The target is T-cadherin.

Target sequence: SILATPILIPENQRPPFPRSVGKVIRSEGTEGAKFRLSGKGVDQDPKGIFRINEISGDVSVTRPLDREAIANYELEVEVTDLSGKIIDGPVRLDISVID

Starting nanobody, numbered sequentially like the target: QVQLVESGGGLVQPGGSLRLSCVDSRSISRPHVRNWYRQAPGKERELVAALILGTRAIYADSVKGRFTISRDNAKNTVYLQMRDLKPEDTAVYYCNLQLPAGESDSPWGQGTQVTVSS

Co-folded model of the target and the binder:
């Protein structure tokens, strides 16, 4: 199973970017498998704001956030095998932008 | 340093209700999330509910409409009100305080056991 604890990120953070903001954990590990992150802020506009390390589960933000523009990101985390077939999840990853 | 204490678990029949409490001995003024997790024997720990910034609640799909997370600021206590309990809700329930990215979380406590059985 996948543990995706909510993440709080201050808006208007200063460099460096990308910046680690949290970690998703799979109890079975990721041997022969990969994390995948999706949703608004990743693969839906605005794209590329968040990404996940496919092996470690580290979640990072790629630029400063503006709470007035988007205050919450409701993302999904899945685990796939090496062929891309989903083998775990999806689970919700909730990210909230704070003042 | 960080001390979160869970209580309120017990044995209850299916369809019953329990209210879990999570008392925090700290005075934390920073933005935070209060989480409830559960872990059944032989299963992985899962997020049950979260109270984000003291106001926005989110829930696992399996408990939506049956569980409610809330907070009493005067008592530094977060509650998990569980209604319409089912045998699959049987687990040890843990609370956790989560600070903004890059800050330490509390260790896991012993939790409080909830058993739903006739």
């Amino acid at each position: 199973s996948i543990l995706a604890t909510p993440i709080l990120i201050p808006e208007n953070q200063r460099p460096p970017f990308p910046r680690s903001v949290g970690k998703v954990i799979r109890s079975e590990g990721t041997e022969g498998a990969k994390f995948r992150l999706s949703g608004k802020g990743v693969d839906q506009d605005p794209k590329g704001i968040f990404r996940i390390n496919e092996i470690s589960g580290d979640v990072s933000v790629t630029r400063p956030l503006d709470r007035e523009a988007i205050a919450n990101y409701e993302l999904e985390v899945e685990v796939t095998d090496l062929s891309g077939k989903i083998i775990d999840g999806p689970v919700r990853l909730d990210i909230s932008v704070i003042d | 340093q960080v001390q979160l204490v869970e209580s309120g678990g017990g044995l209850v029949q299916p369809g019953g209700s329990l209210r879990l409490s999570c008392v925090d001995s700290r005075s934390i003024s920073r933005p935070h999330v209060r989480n409830w997790y559960r872990q059944a024997p032989g299963k992985e720990r899962e997020l049950v509910a979260a109270l984000i910034l003291g106001t926005r609640a989110i829930y696992a799909d399996s408990v939506k409409g049956r569980f409610t997370i809330s907070r009493d600021n005067a008592k530094n206590t977060v509650y998990l009100q569980m209604r319409d309990l089912k045998p699959e809700d049987t687990a040890v329930y843990y609370c956790n305080l989560q600070l903004p990215a890059g800050e330490s979380d509390s260790p896991w406590g012993q939790g409080t056991q909830v058993t739903v059985s006739s």

Every structure and binding outcome described here is a computational prediction, not a measurement.

## Variant R56Q

The binder's CDR2 residue Arg56 forms a salt bridge with target Asp94 and hydrogen bonds with Asn72 and Ser96. Its replacement, R56Q, is predicted to weaken binding, and the starting design remains the incumbent. No reliable pose emerges; glutamine probably lacks the charge and reach this site favors.

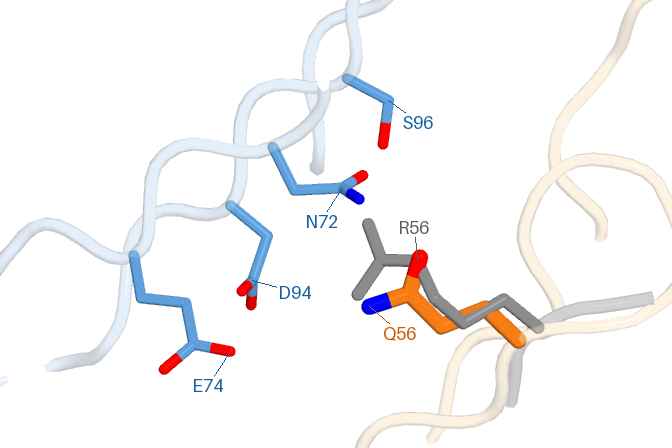
R56Q near Asn72, Glu74, Asp94 and Ser96, with the old side chain gray, the new one orange and target residues blue. Throughout, dashed lines are the polar contacts of just the one model drawn; only those that persist from model to model count as bonds in the text.

## Variant Q98K

In CDR3, Gln98 rests against target Thr5 and hydrogen-bonds to the Pro6 backbone. When Q98K is introduced, the modelled complex is tighter, and this variant becomes the incumbent. Lys98 only grazes target Thr5, Pro6 and Leu8, so the contacts do not explain the gain.

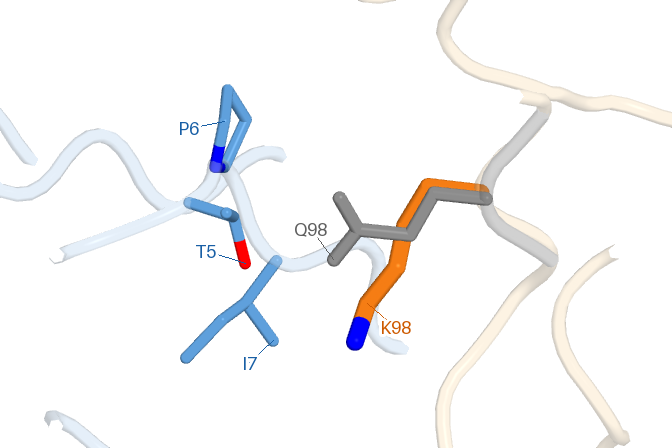
Q98K beside target Thr5, Pro6 and Ile7.

## Variant I52M/K98H

I52M/K98H alters CDR2's Ile52, which lies against target Pro6, and the lightly engaged Lys98. Per the model, the pair probably impairs recognition severely. No dependable pose results, and the loss cannot be assigned to either replacement.

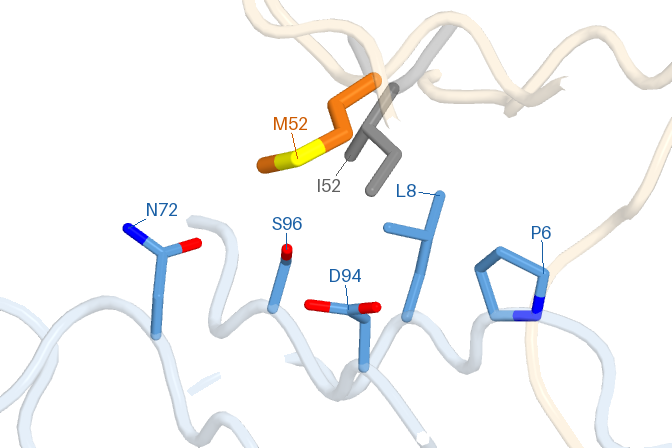
I52M, superimposed on the incumbent's pose, near target Pro6, Leu8 and Asp94.

## Variant R56K/I58D

In the incumbent, Arg56 pairs with target Glu74 and Asp94 and touches Asn72, while Ile58 contacts Asp94. Carrying R56K/I58D, the predicted complex appears less stable. Lys56 keeps only the Glu74 salt bridge, and Asp58 puts negative charge beside target Asp94. Lost attraction and added repulsion may both contribute.

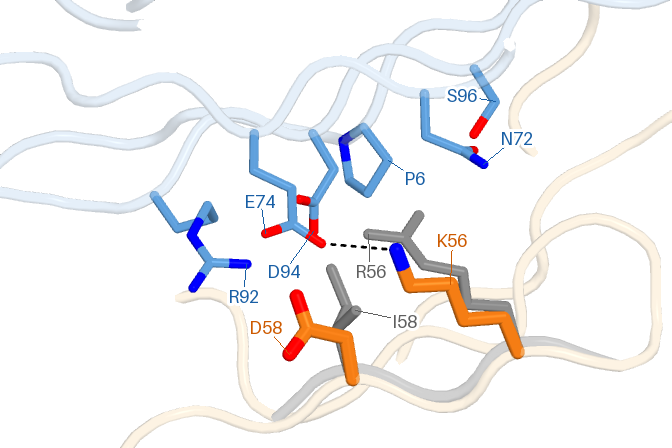
R56K/I58D near target Asn72, Glu74 and Asp94.

## Variant P31R

P31R replaces a CDR1 proline that rests on target Ile98. The variant's predicted affinity is seemingly lower than the incumbent's. Arg31 retains that contact and adds a salt bridge to target Asp99, which may not compensate for losing proline's rigidity.

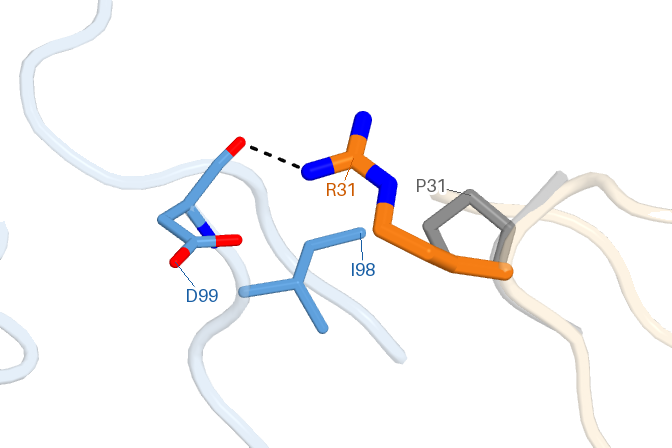
P31R beside target Ile98 and Asp99.

## Variant P100Q

CDR3's Pro100 sits against target Leu8 and Ile98. In our computational screen, P100Q is predicted to weaken binding sharply. The variant finds no convincing pose, plausibly because glutamine neither constrains the loop nor fits this nonpolar patch as the compact ring does.

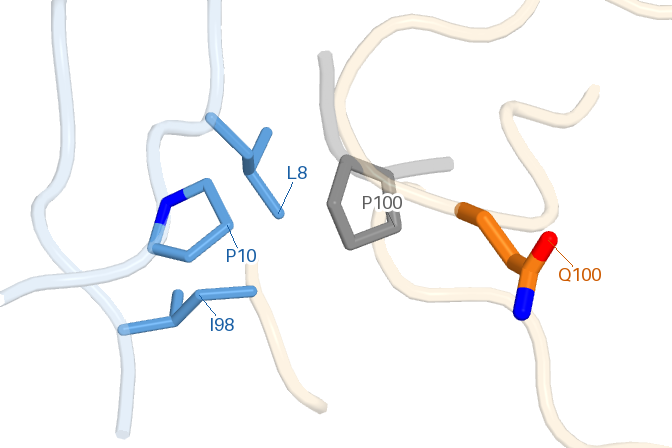
P100Q near target Leu8, Pro10 and Ile98.

## Variant I52V/K98Q

I52V/K98Q shortens the side chain touching target Pro6 and reverts Lys98, which skims Thr5, Pro6 and Leu8. With both introduced, the modelled complex is weaker. Val52 leaves Pro6 and merely brushes target Leu8 and Ser96, while Gln98 keeps lysine's faint contacts. The reversion probably undoes the earlier gain, and lost packing may contribute.

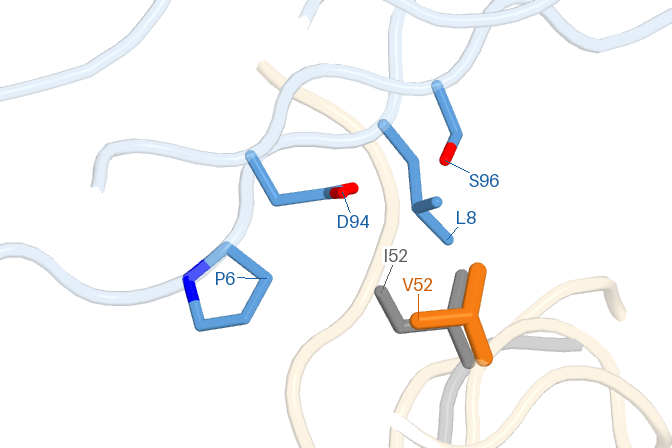
I52V near target Pro6, Leu8 and Ser96.

## Variant I52L/L53F

Ile52 contacts target Pro6, and its neighbor Leu53 contacts target Leu8 and Ile98. Per the model, I52L/L53F probably damages recognition badly. No pose is trustworthy. Both new residues are hydrophobic, suggesting that shape matters at one or both positions.

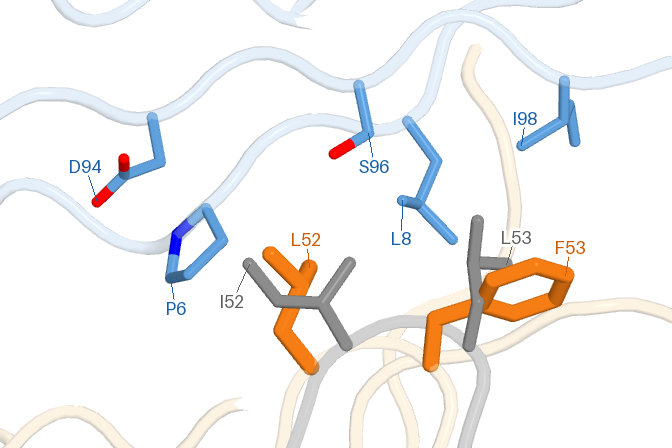
I52L/L53F near target Pro6, Leu8 and Ile98.

## Variant I52P/K98Y

I52P/K98Y again changes the residue on target Pro6 and the lysine lying loosely by Thr5, Pro6 and Leu8. Carrying both, the predicted complex appears far less stable than the incumbent's. Its pose is unresolved; proline could distort CDR2, or tyrosine could crowd the interface.

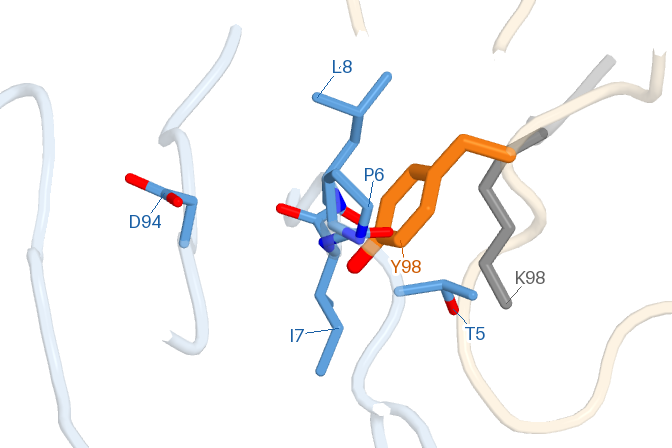
K98Y, superimposed on the incumbent's pose, near target Thr5, Pro6 and Leu8.

## Variant L53G

L53G removes the side chain that meets target Leu8 and Ile98. Predicted affinity seemingly falls far below the incumbent's. Gly53 makes no lasting contact, which suggests that leucine's hydrophobic packing is important, although glycine may also loosen the loop.

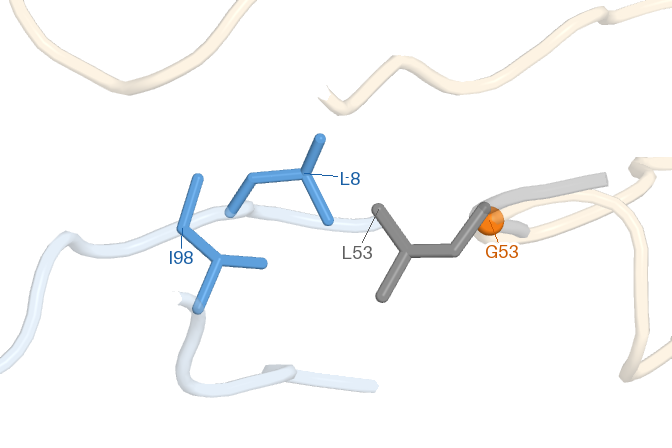
L53G opposite target Leu8 and Ile98.

## Variant L53V/P100Y

Leu53 and Pro100 together cover target Leu8 and Ile98. In our screen, L53V/P100Y is predicted to weaken binding greatly. No credible pose is found. Shrinking one residue while enlarging the other probably spoils their joint fit.

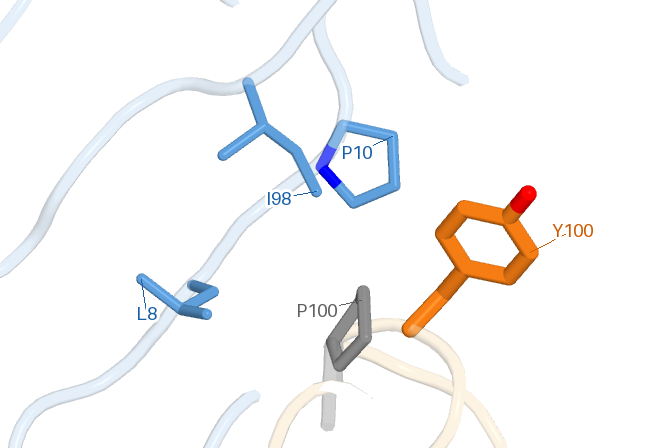
P100Y near target Leu8, Pro10 and Ile98.

## Variant A57T/I58N

In CDR2, Ala57 has no persistent target contact, and Ile58 lies against target Asp94. When A57T/I58N is introduced, the modelled complex is tighter, making this the incumbent. The Thr57 backbone hydrogen-bonds to target Arg92, while Asn58 leans on Arg92 and hydrogen-bonds to Asp94. A neutral amide plausibly suits these charged neighbors better than isoleucine or aspartate, though neither replacement is tested alone.

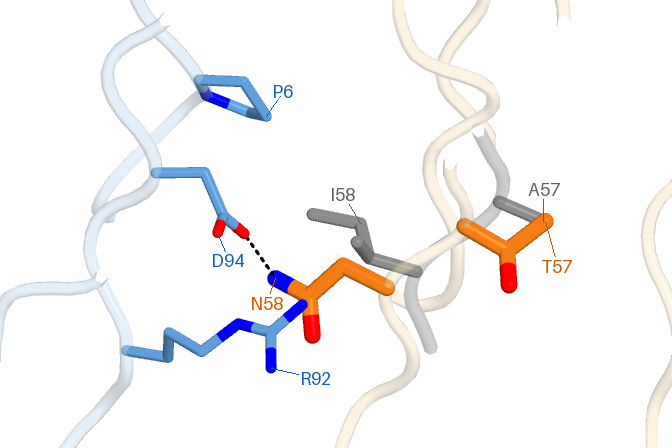
A57T/I58N beside target Arg92 and Asp94.

## Variant T55I/A101I

CDR2's Thr55 makes no steady contact, whereas CDR3's Ala101 touches target Val21 and shares a backbone hydrogen bond with Leu8. Per the model, T55I/A101I probably enhances recognition, and both replacements are carried forward. Ile101 preserves those interactions and also reaches target Ile9 and Pro10; Ile55 remains unengaged. Wider hydrophobic packing is the likely explanation, but a contribution from Ile55 cannot be excluded.

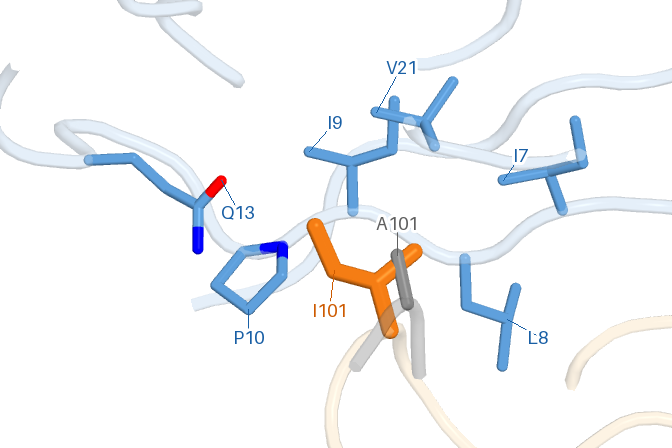
A101I among target Leu8, Ile9, Pro10 and Val21.

## Variant N35Y/L53F

N35Y/L53F enlarges CDR1's Asn35, which grazes target Thr5 and Pro6, and Leu53, which rests on Leu8 and Ile98. Carrying these replacements, the predicted complex appears much less stable than the incumbent's. No reliable pose emerges, perhaps because one or both rings are too bulky.

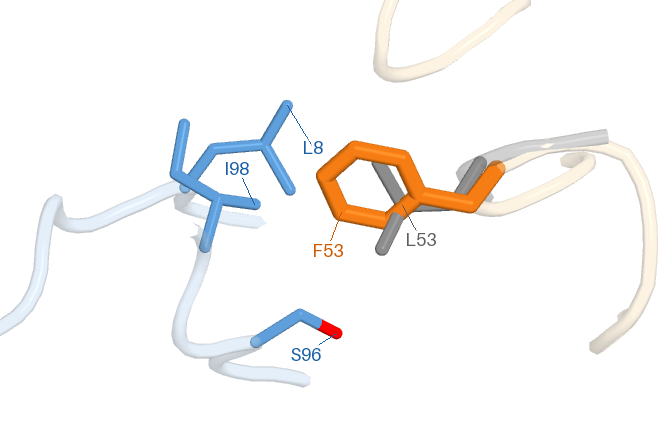
L53F, superimposed on the incumbent's pose, near target Leu8, Ser96 and Ile98.

## Variant N35S/R56H

Asn35 brushes target Thr5 and Pro6; Arg56 now hydrogen-bonds to target Asn72 and bridges Glu74 and Asp94, despite the nearby positive Arg92. The N35S/R56H variant's predicted affinity is seemingly far below the incumbent's. Its pose is uncertain. Histidine, short and mostly neutral, is unlikely to sustain both salt bridges, although Ser35 may also contribute.

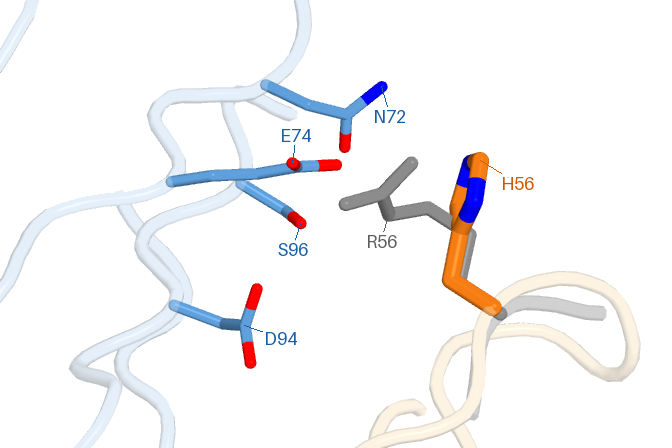
R56H, superimposed on the incumbent's pose, near target Asn72, Glu74 and Asp94.

## Variant P100I

P100I substitutes another nonpolar residue for the proline on target Leu8 and Ile98. Our screen predicts markedly weaker binding, with no dependable pose. Taken with the glutamine result, this suggests that proline's shape or backbone constraint matters beyond hydrophobicity.

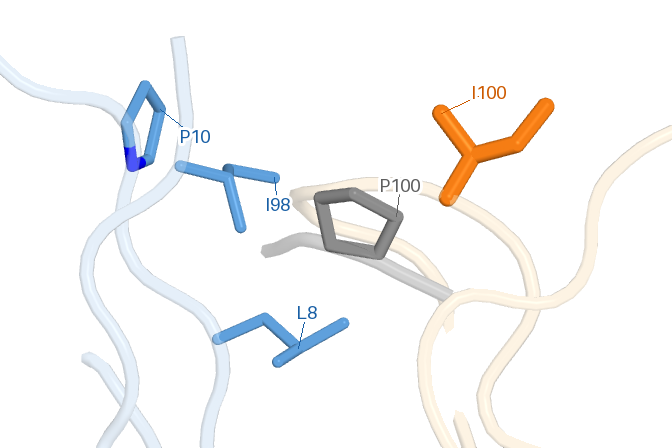
P100I near target Leu8, Pro10 and Ile98.

## Variant V33K/N35T

In CDR1, Val33 packs against target Pro6 and Leu8, and Asn35 lightly touches Thr5 and Pro6. When V33K/N35T is introduced, the modelled complex is far weaker. No convincing pose remains. Burying lysine's charge against nonpolar residues is a plausible cause, though its effect is not isolated.

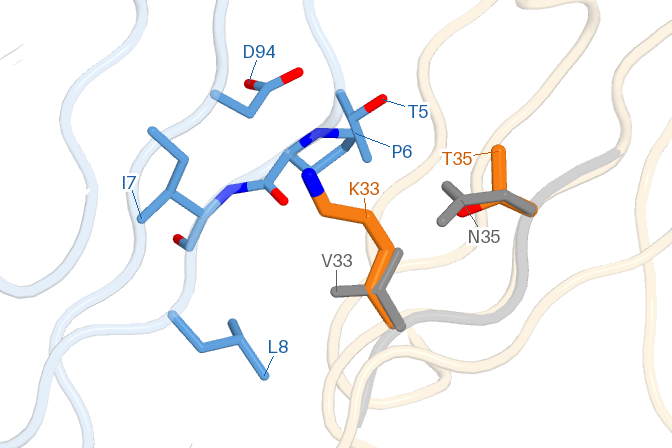
V33K/N35T, superimposed on the incumbent's pose, near target Thr5, Pro6 and Leu8.

## Variant P31L/R56H

P31L/R56H changes the proline on target Ile98 and the arginine engaging Asn72, Glu74 and Asp94. Per the model, it probably impairs recognition severely. The pose is again unresolved. Either replacement could be responsible, since separate changes at each position also rank lower.

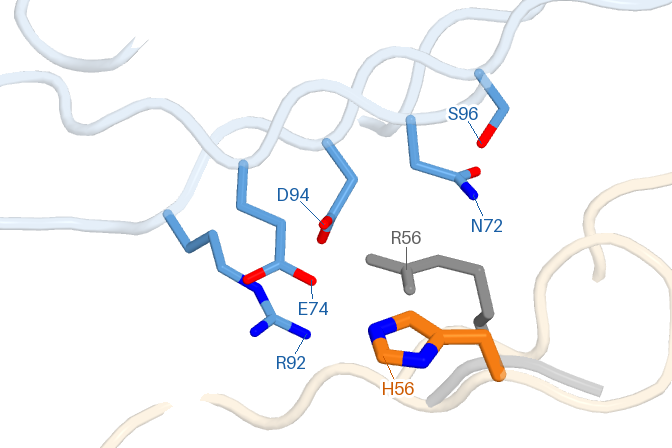
R56H, superimposed on the incumbent's pose, near target Glu74, Arg92 and Asp94.

## The best design and the target's preferences

The best design carries T55I/A57T/I58N/Q98K/A101I. It has a confidently modelled interface and is predicted to bind far better than the starting nanobody.

Final sequence: QVQLVESGGGLVQPGGSLRLSCVDSRSISRPHVRNWYRQAPGKERELVAALILGIRTNYADSVKGRFTISRDNAKNTVYLQMRDLKPEDTAVYYCNLKLPIGESDSPWGQGTQVTVSS

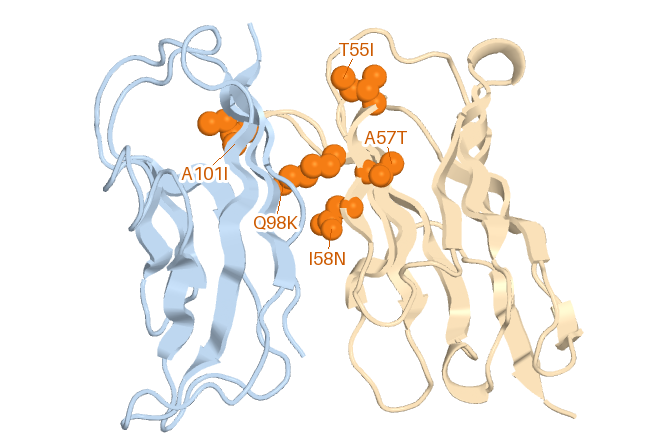
The final complex, with the target pale blue, the binder pale orange and side chains that differ from the start as orange spheres.

The predictions favor close nonpolar packing over target Pro6, Leu8 and Ile98, supplied by the binder's Pro31, Val33, Ile52, Leu53 and Pro100. Binder Ile101 extends this surface to target Ile9, Pro10 and Val21 while keeping the backbone bond to Leu8. Framework Tyr37 and Glu44 contact target Leu3, Thr5 and Ser27, but their importance is untested.

At the polar patch, the predictions favor a long, positive Arg56 facing target Glu74 and Asp94, and a neutral hydrogen-bonding Asn58, accompanied by Thr57, facing target Arg92 and Asp94. Lysine is preferred at binder position 98, for reasons that remain unclear.

They disfavor replacing either interface proline, shortening Arg56 or removing the Leu53 side chain. On the less direct evidence of paired replacements, they also argue against reshaping Ile52 or Asn35, aromatic bulk at binder position 53, charge at position 33 and an acidic residue beside target Asp94.